The target is a DUF768 domain-containing protein from an unclassified Hyphomicrobium, and the sequence used may be a single domain of it. The site is a largely helical surface with adjoining loop and strand residues.

Target sequence: MSTRTTKFLTDWLRWHVVGRVASAEDIPALAAKCLHDAWSEGISRYDLEGAVGSLEDCIREGLLQVKK

Starting antibody Fv: VH: QVQLVQSGAEVKKPGSSVKVSCKASGGTFGIFVVGWVRQAPGQGLEWVGSVFPVDDITNYARKFQGRVTITADKSSNIAYMELTSLRFEDTAVYYCARGIVFIDDDSDDPVYGGMFVWGQGTTVTVSS VL: QSALTQPPSASGSPGQSVTISCTGTYNDIGAYDSVSWYQQHAGKVPKLMIFEVSKRPSGVPDRFSGSKSGNTASLTVSGLQAEDEADYYCSSYDKSLKTIVFGGGTKLTVL

The predicted pose of the binder on its target:
Amino acid sequence: MSTRTTKFLTDWLRWHVVGRVASAEDIPALAAKCLHDAWSEGISRYDLEGAVGSLEDCIREGLLQVKK
Amino acid sequence: QVQLVQSGAEVKKPGSSVKVSCKASGGTFGIFVVGWVRQAPGQGLEWVGSVFPVDDITNYARKFQGRVTITADKSSNIAYMELTSLRFEDTAVYYCARGIVFIDDDSDDPVYGGMFVWGQGTTVTVSS
Amino acid sequence: QSALTQPPSASGSPGQSVTISCTGTYNDIGAYDSVSWYQQHAGKVPKLMIFEVSKRPSGVPDRFSGSKSGNTASLTVSGLQAEDEADYYCSSYDKSLKTIVFGGGTKLTVL
Repeated sequence: MSTRTTKFLTDWLRWHVVGRVASAEDIPALAAKCLHDAWSEGISRYDLEGAVGSLEDCIREGLLQVKK
Repeated sequence: QVQLVQSGAEVKKPGSSVKVSCKASGGTFGIFVVGWVRQAPGQGLEWVGSVFPVDDITNYARKFQGRVTITADKSSNIAYMELTSLRFEDTAVYYCARGIVFIDDDSDDPVYGGMFVWGQGTTVTVSS
Repeated sequence: QSALTQPPSASGSPGQSVTISCTGTYNDIGAYDSVSWYQQHAGKVPKLMIFEVSKRPSGVPDRFSGSKSGNTASLTVSGLQAEDEADYYCSSYDKSLKTIVFGGGTKLTVL
């Protein structure tokens, strides 16, 4: 059973990250969007990073490839 | 680019156990699921089970229930699959793979999306 | 016995289209949009071609497409090329078993 934060993050990654290729420059923007969407759901940066550590690293790991 | 690096080939006797490791090179398992798939010589792909490292939740195929233990060490980013009471038919290549699980809003069921990243495979040979 | 039924073989000539079926039940194919397709060349690791029924990972050519109708999923390879010769496996999450199941695989031959 996942927490509400874990459920939000897995669904967000599914729609925005998984199976995709992005440049390294895109990752901070994706993280900012994730934080914005999380805030709309009542989920703080503290909640997200408590679950997965670095949000940017999590996004990087979910991408199929990161272009330089 | 994330790679999954598995431990080396194993030769085991019937009745013994094997423990295969899978390390995420240059990254973390984080929110992602680690699945284990095997392929016997000349045969198709077969699901063994998985671990969701964030919550340490496991799922085992019924065929392996009671003989398999799948774990993850979040601090080292290494996942393990241990298969006990080995039989000749357990001879196979064992792959780890990484994917994502999302929760179905209506049923709360964990639904597995595809496995996007695969390890190189670990050959386990069971012979006397 | 695989939970999902695939034809053991399929073939086509270069430039043609081939469709590989994957038949299951409501619990494994019908209930969720969780069907994936994997390509495996001889001696290689599997590669994800299609996920969530019809989604293509970046880098997979758009001549690979997926669909489902009822309890049958389909992989269509259009504009068939020699490098498409491989084994193809479907997989899905089974609602009843609460685990992943695979089809038995289809050997695609390019004539």

Numbering is sequential along each chain and follows no antibody scheme. All structures and outcomes here are model predictions, not experimental results.

In the starting model, heavy-chain Ile31, Phe32 and Ile100 cover a target patch that includes Thr10, Leu13 and Val18. Heavy-chain Arg98 and Asp105 form salt bridges with target Glu61 and Lys7, respectively. Light-chain Glu52 pairs with target Arg14, and light-chain Ser58 hydrogen-bonds to target Gly19. Each mutant is made from and compared with the incumbent, the best design so far.

## Mutant 1: heavy-chain I100Y

The predicted consequence of I100Y is greatly strengthened binding, and this mutant becomes the incumbent. In CDR-H3, isoleucine contacts target Thr10, Leu13 and Val18, whereas tyrosine keeps only Val18. Elsewhere, heavy-chain Val2 and Val101 reach target Arg60 and Met1, while the salt bridge to target Lys7 disappears. The larger ring may reseat the loop, but the contacts do not readily explain the gain.

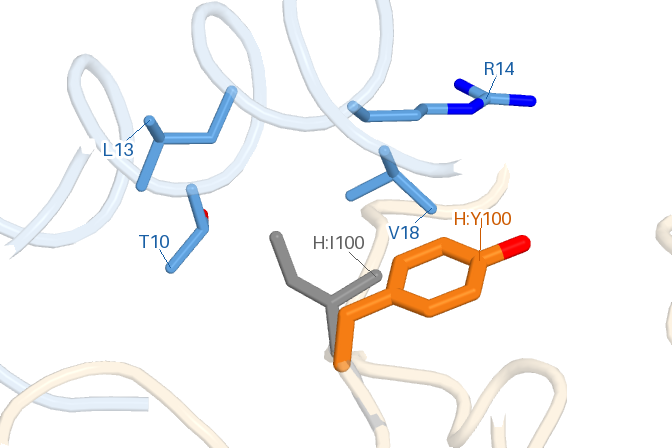
Heavy-chain I100Y, with the old side chain in gray, the new one in orange, and target Thr10, Leu13, Arg14 and Val18 in blue. Each close-up shows one of several predicted models, with close polar atoms joined by dashes; some don't hold up in repeat predictions, and the text doesn't count them.

## Mutant 2: heavy-chain Y100V

Predicted affinity for the Y100V mutant falls sharply, so tyrosine stays. The tyrosine rests against target Val18, but the valine mutant cannot be placed reliably on the target. A short, branched side chain probably fills this space poorly.

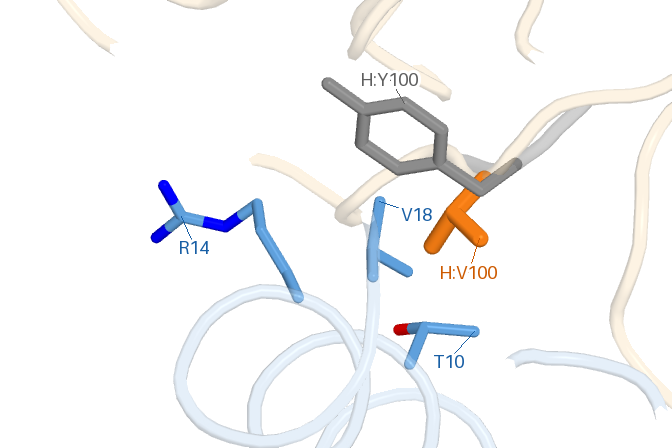
Heavy-chain Y100V with target Thr10, Arg14 and Val18.

## Mutant 3: heavy-chain G27T + I103W + light-chain S58Y

Introduced into the incumbent, these substitutions produce a predicted gain in binding, and all are carried forward. In CDR-H1, heavy-chain Gly27 only grazes target Asp57 and Glu61, whereas threonine hydrogen-bonds to the former and, through its backbone, to the latter. Heavy-chain Trp103 trades isoleucine's contact with target Met1 for packing against Ser2, Lys7 and Asp11, a hydrogen bond to Thr10 and a backbone bond to Asp11.

In CDR-L2, light-chain Tyr58 keeps the backbone-to-backbone bond with target Gly19 and the Val21 contact, gives up Arg20, and hydrogen-bonds to Lys67. Larger side chains bearing polar groups plausibly suit these polar surroundings, although no single substitution can be credited.

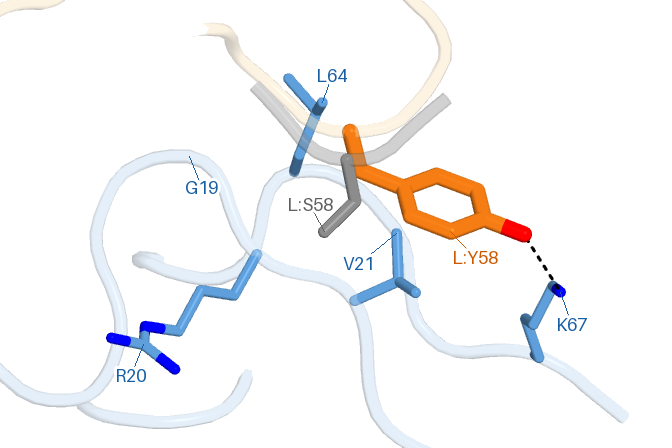
Light-chain S58Y with target Gly19, Arg20, Val21, Leu64 and Lys67.

## Mutant 4: heavy-chain W103E

Taken on its own, W103E appears to strongly disfavor binding in the model and is dropped. Tryptophan spans target Ser2, Lys7, Thr10 and Asp11, while glutamate yields no dependable complex. Glutamate could in principle pair with the lysine, but it lacks the broad indole surface and may be repelled by the aspartate.

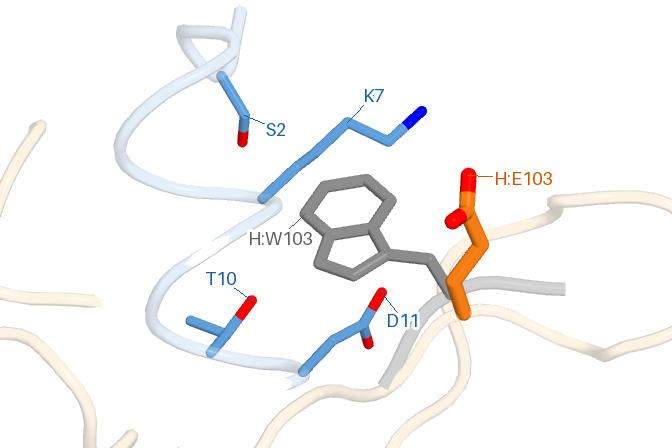
Heavy-chain W103E laid onto the earlier design's pose, with target Ser2, Lys7, Thr10 and Asp11.

## Mutant 5: heavy-chain F102I

With F102I installed, the Fv is predicted to be a roughly equivalent binder, and the incumbent stands. Either side chain at this CDR-H3 position lies against target Arg14, suggesting that a ring is not essential. Nearby, heavy-chain Trp103 gains packing with target Thr10 as heavy-chain Phe116 loses target Val18.

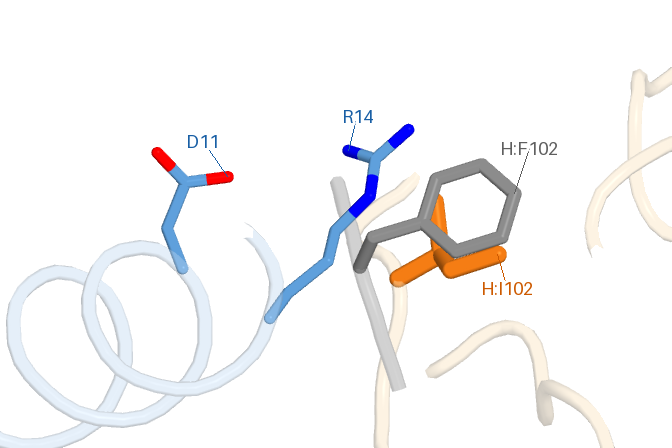
Heavy-chain F102I with target Asp11 and Arg14.

## Mutant 6: light-chain S34Y

S34Y gives a much worse predicted binder and is not kept. The CDR-L1 serine makes no consistent contact with the target, yet replacing it leaves the binding mode uncertain. Tyrosine might crowd neighboring loops, but no contact establishes the cause.

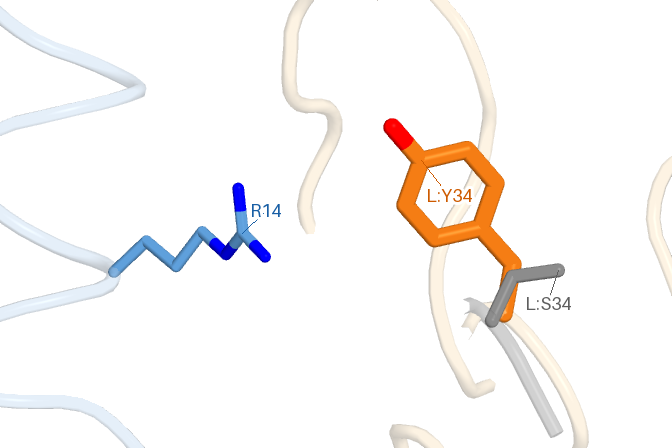
Light-chain S34Y with target Arg14.

## Mutant 7: heavy-chain T27G + Y100L + W103F

The computed consequence of this combination is greatly weakened binding, leaving the incumbent in place. Glycine forfeits threonine's hydrogen bonds to target Asp57 and Glu61. Leucine still touches target Arg14 and Val18, as tyrosine does in the incumbent. Phenylalanine, which lacks the indole's hydrogen-bond donor, retains only target Lys7. The lost polar contacts and reduced packing are plausible causes, though their effects cannot be separated.

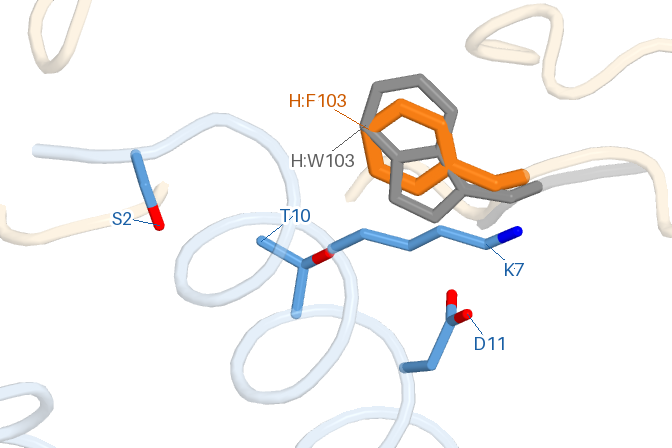
Heavy-chain W103F with target Ser2, Lys7, Thr10 and Asp11.

## Mutant 8: heavy-chain I31F + F52P + light-chain Y58F

Predicted affinity for this mutant drops steeply, and it is discarded. Heavy-chain Phe31 keeps isoleucine's contacts with target Leu9, Thr10, Leu13, Val52 and Cys58 and adds Thr6. In CDR-H2, proline loses phenylalanine's packing against target Thr6 and Thr10 and may distort the backbone. Light-chain Phe58, lacking a hydroxyl, no longer engages target Lys67. These losses may outweigh the added packing, but none is tested alone.

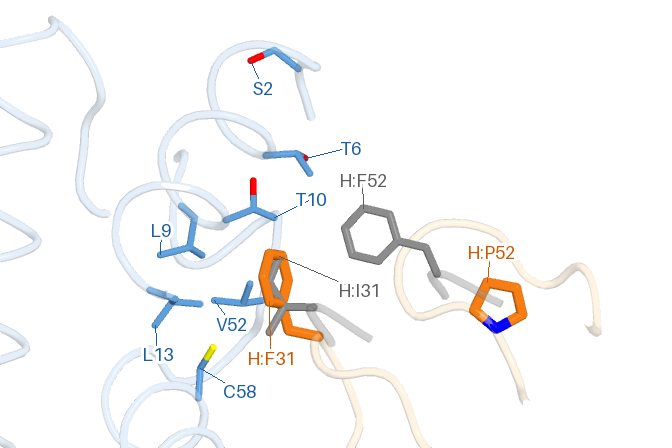
Heavy-chain I31F + F52P with target Ser2, Thr6, Leu9, Thr10, Leu13, Val52 and Cys58.

## Mutant 9: heavy-chain V54Y + R98Y + light-chain Y58H

Introduced into the incumbent, this set produces a large loss in predicted binding and is not adopted. The mutant has no reliable placement, so only the old contacts can be read. Heavy-chain Val54 merely brushes target Thr6 and Ala51, heavy-chain Arg98 forms a salt bridge with target Glu61, and light-chain Tyr58 bonds to target Lys67. Neutral tyrosine cannot replace that salt bridge, and histidine may fall short of the lysine, but any of the substitutions could be responsible.

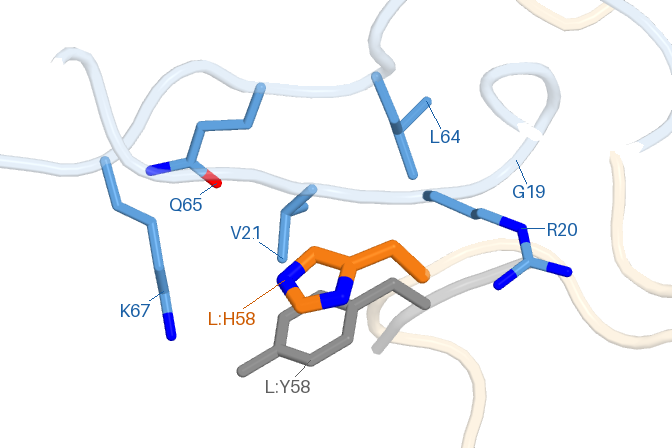
Light-chain Y58H laid onto the earlier design's pose, with target Gly19, Arg20, Val21, Leu64, Gln65 and Lys67.

## Mutant 10: heavy-chain F116Y

Taken alone, F116Y is predicted to strongly disfavor binding, so phenylalanine remains. This CDR-H3 ring sits against target Val18, Gly19 and Leu64, whereas the mutant finds no well-defined orientation. Burying a hydroxyl in this nonpolar patch probably costs hydration without supplying a good partner.

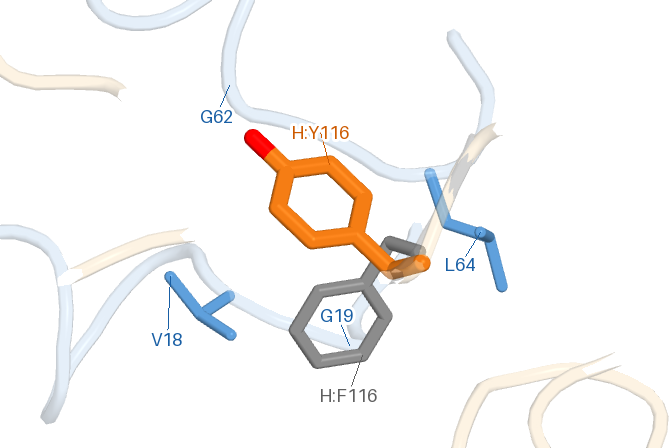
Heavy-chain F116Y laid onto the earlier design's pose, with target Val18, Gly19, Gly62 and Leu64.

## Mutant 11: light-chain Y58I

With Y58I installed, the Fv is expected to be a far inferior binder, and tyrosine is retained. Isoleucine keeps target Val21 but loses Lys67 and the backbone bond to Gly19. Heavy-chain Thr27 also loses its hydrogen bonds to the target. Branching close to the backbone may disturb the local pairing and shift the wider interface.

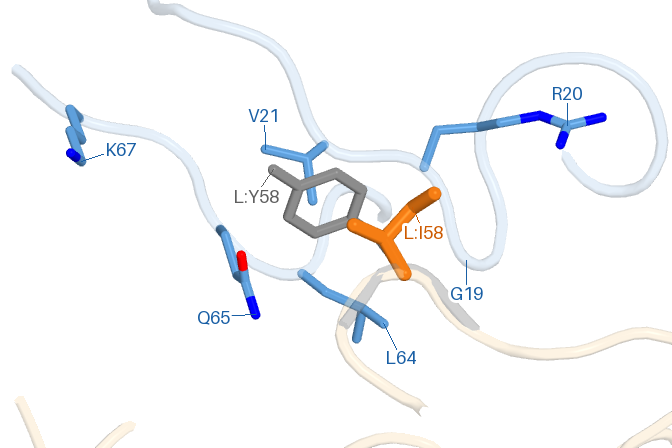
Light-chain Y58I with target Gly19, Arg20, Val21, Leu64, Gln65 and Lys67.

## Mutant 12: heavy-chain F102L

F102L makes a much worse binder in the prediction and is set aside. Phenylalanine lies along target Arg14, while leucine gives no trustworthy structure of the complex. Because isoleucine is tolerated here, loss of aromaticity is an insufficient explanation. Side-chain shape may matter, but the difference remains unexplained.

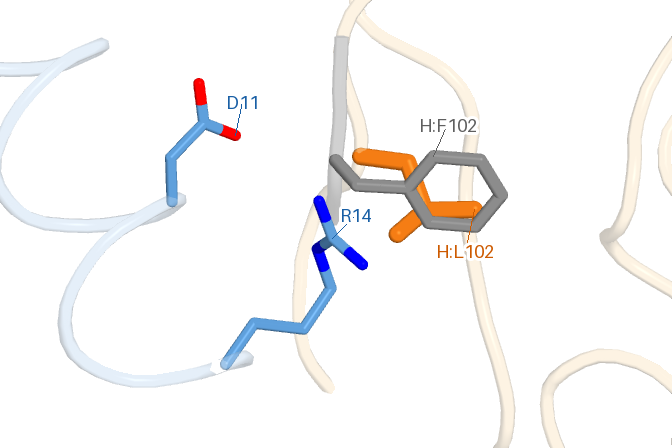
Heavy-chain F102L with target Asp11 and Arg14.

## Mutant 13: heavy-chain Y100R

The modelled consequence of Y100R is much weaker binding, and the incumbent is unchanged. Tyrosine contacts target Arg14 and Val18, but the mutant is too uncertain for contacts to be assigned. A positive charge probably fits poorly between an arginine and a hydrophobic valine.

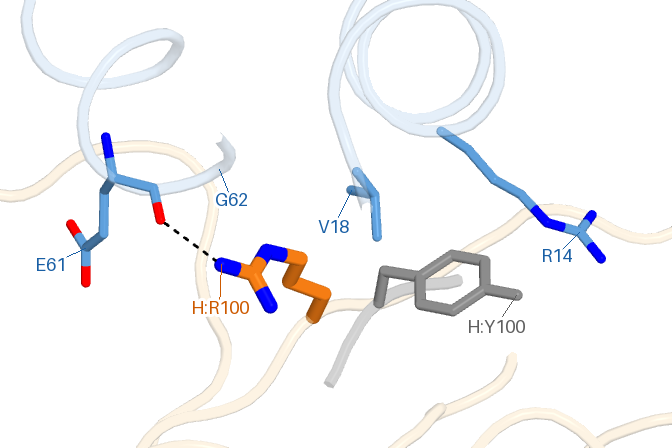
Heavy-chain Y100R with target Arg14, Val18, Glu61 and Gly62.

## Mutant 14: heavy-chain D55L

Predicted affinity for the D55L mutant goes up, and it becomes the incumbent. The CDR-H2 aspartate touches target Met1 and hydrogen-bonds to Ser2. Leucine instead settles against target Thr6, while heavy-chain Val54 picks up target Met1. A nonpolar side chain may be cheaper to bury here than a carboxylate. The gain comes despite losses elsewhere, including the hydrogen bond from heavy-chain Thr27 to target Asp57 and the salt bridge from heavy-chain Arg98 to target Glu61.

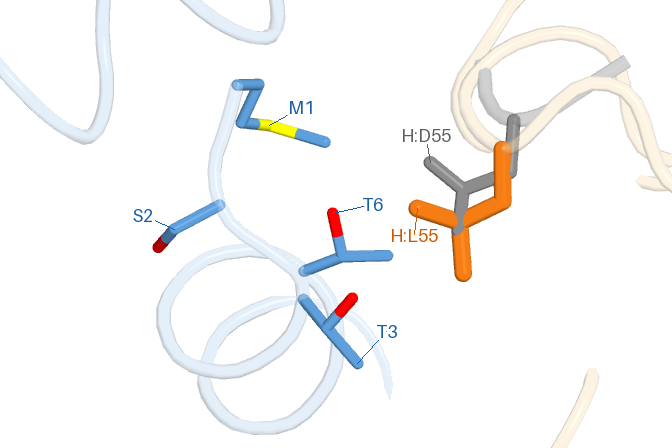
Heavy-chain D55L with target Met1, Ser2, Thr3 and Thr6.

## Mutant 15: heavy-chain F116Y + light-chain F51N + P57F

Introduced into the incumbent, these substitutions produce a large computed loss in binding and are not kept. Heavy-chain Tyr116 retains target Val18 but loses Gly19 and Leu64. In the light-chain framework, Asn51 gives up phenylalanine's contact with target Val18. Light-chain Phe57 covers target Gly19 and Leu64, which proline only skims, but light-chain Tyr58 loses its backbone bond to that glycine. Added polarity on this hydrophobic patch is a likely contributor, consistent with F116Y alone.

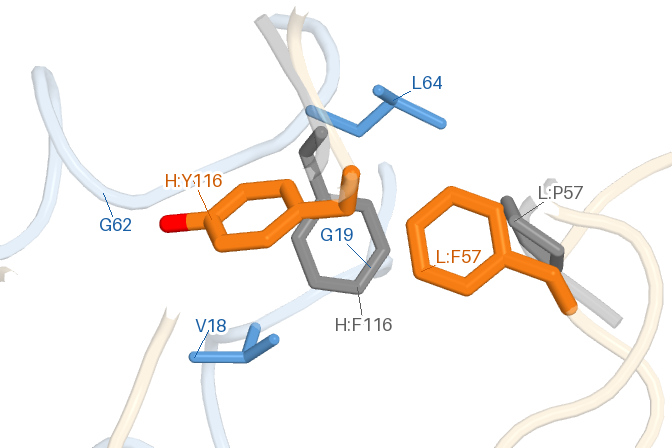
Heavy-chain F116Y + light-chain P57F with target Val18, Gly19, Gly62 and Leu64.

## Mutant 16: heavy-chain F52L + R98G + light-chain Y58G

Taken together, these substitutions appear to disfavor binding in the model, and the incumbent stands. Heavy-chain Leu52 loses the ring's contacts with target Thr6 and Thr10, and heavy-chain Gly98 loses arginine's hydrogen bond to the backbone of target Glu61. Light-chain Gly58 loses target Val21 and Lys67 but keeps the backbone bond to Gly19, which needs no side chain. The smaller residues probably leave too little in reach of the target, although their individual costs are unknown.

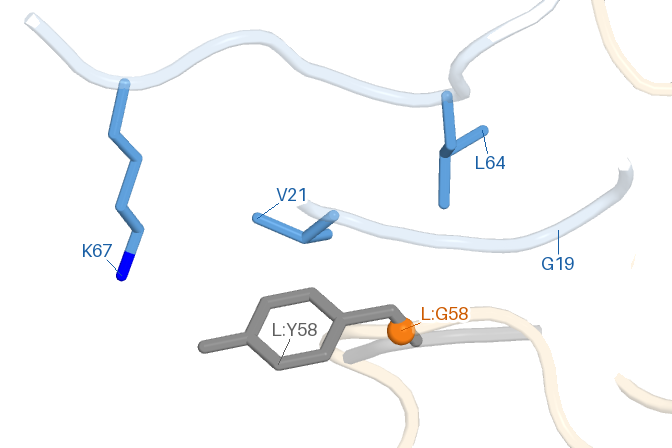
Light-chain Y58G with target Gly19, Val21, Leu64 and Lys67.

## Final design and target preferences

The best design is mutant 14, which carries heavy-chain G27T + D55L + I100Y + I103W and light-chain S58Y. It is predicted to bind far better than the starting Fv, and its interface is modelled with confidence.

Final sequence: VH: QVQLVQSGAEVKKPGSSVKVSCKASGTTFGIFVVGWVRQAPGQGLEWVGSVFPVLDITNYARKFQGRVTITADKSSNIAYMELTSLRFEDTAVYYCARGYVFWDDDSDDPVYGGMFVWGQGTTVTVSS VL: QSALTQPPSASGSPGQSVTISCTGTYNDIGAYDSVSWYQQHAGKVPKLMIFEVSKRPYGVPDRFSGSKSGNTASLTVSGLQAEDEADYYCSSYDKSLKTIVFGGGTKLTVL

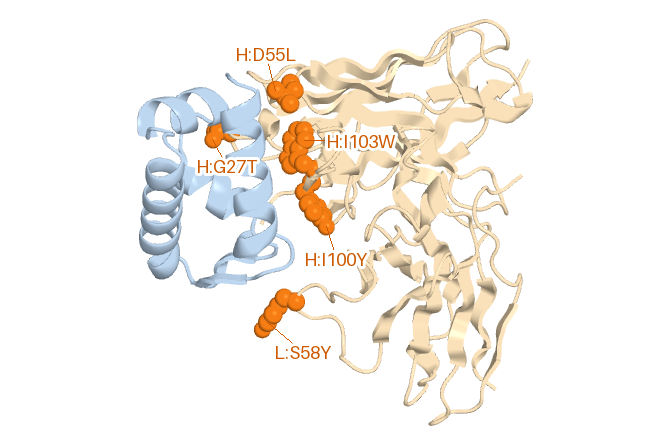
The whole final complex, with the target in pale blue, the binder in pale orange, and side chains that differ from the start as orange spheres.

The predictions favor aromatic cover of the target surface around Arg14, Val18, Gly19 and Leu64. The clearest preferences are for tyrosine at heavy-chain position 100, over isoleucine, valine or arginine, and for phenylalanine over tyrosine at heavy-chain position 116. Heavy-chain position 102 accepts phenylalanine or isoleucine, but not leucine. Light-chain Tyr58 borders this patch, combining a backbone bond to target Gly19 with a hydroxyl that can reach Lys67.

Along the target's N-terminal helix, the predictions favor a broad ring with a hydrogen-bond donor, as in heavy-chain Trp103, and nonpolar leucine over aspartate at heavy-chain position 55. Heavy-chain Ile31 and Phe52 supply further hydrophobic packing, while heavy-chain Thr27, Thr28 and Arg98 hydrogen-bond to target Glu61, although none of these supporting residues is tested in isolation.

The models argue against glutamate at heavy-chain position 103, positive charge at heavy-chain position 100, isoleucine at light-chain position 58, and a bulky ring at light-chain position 34, even though the serine there makes no steady contact with the target.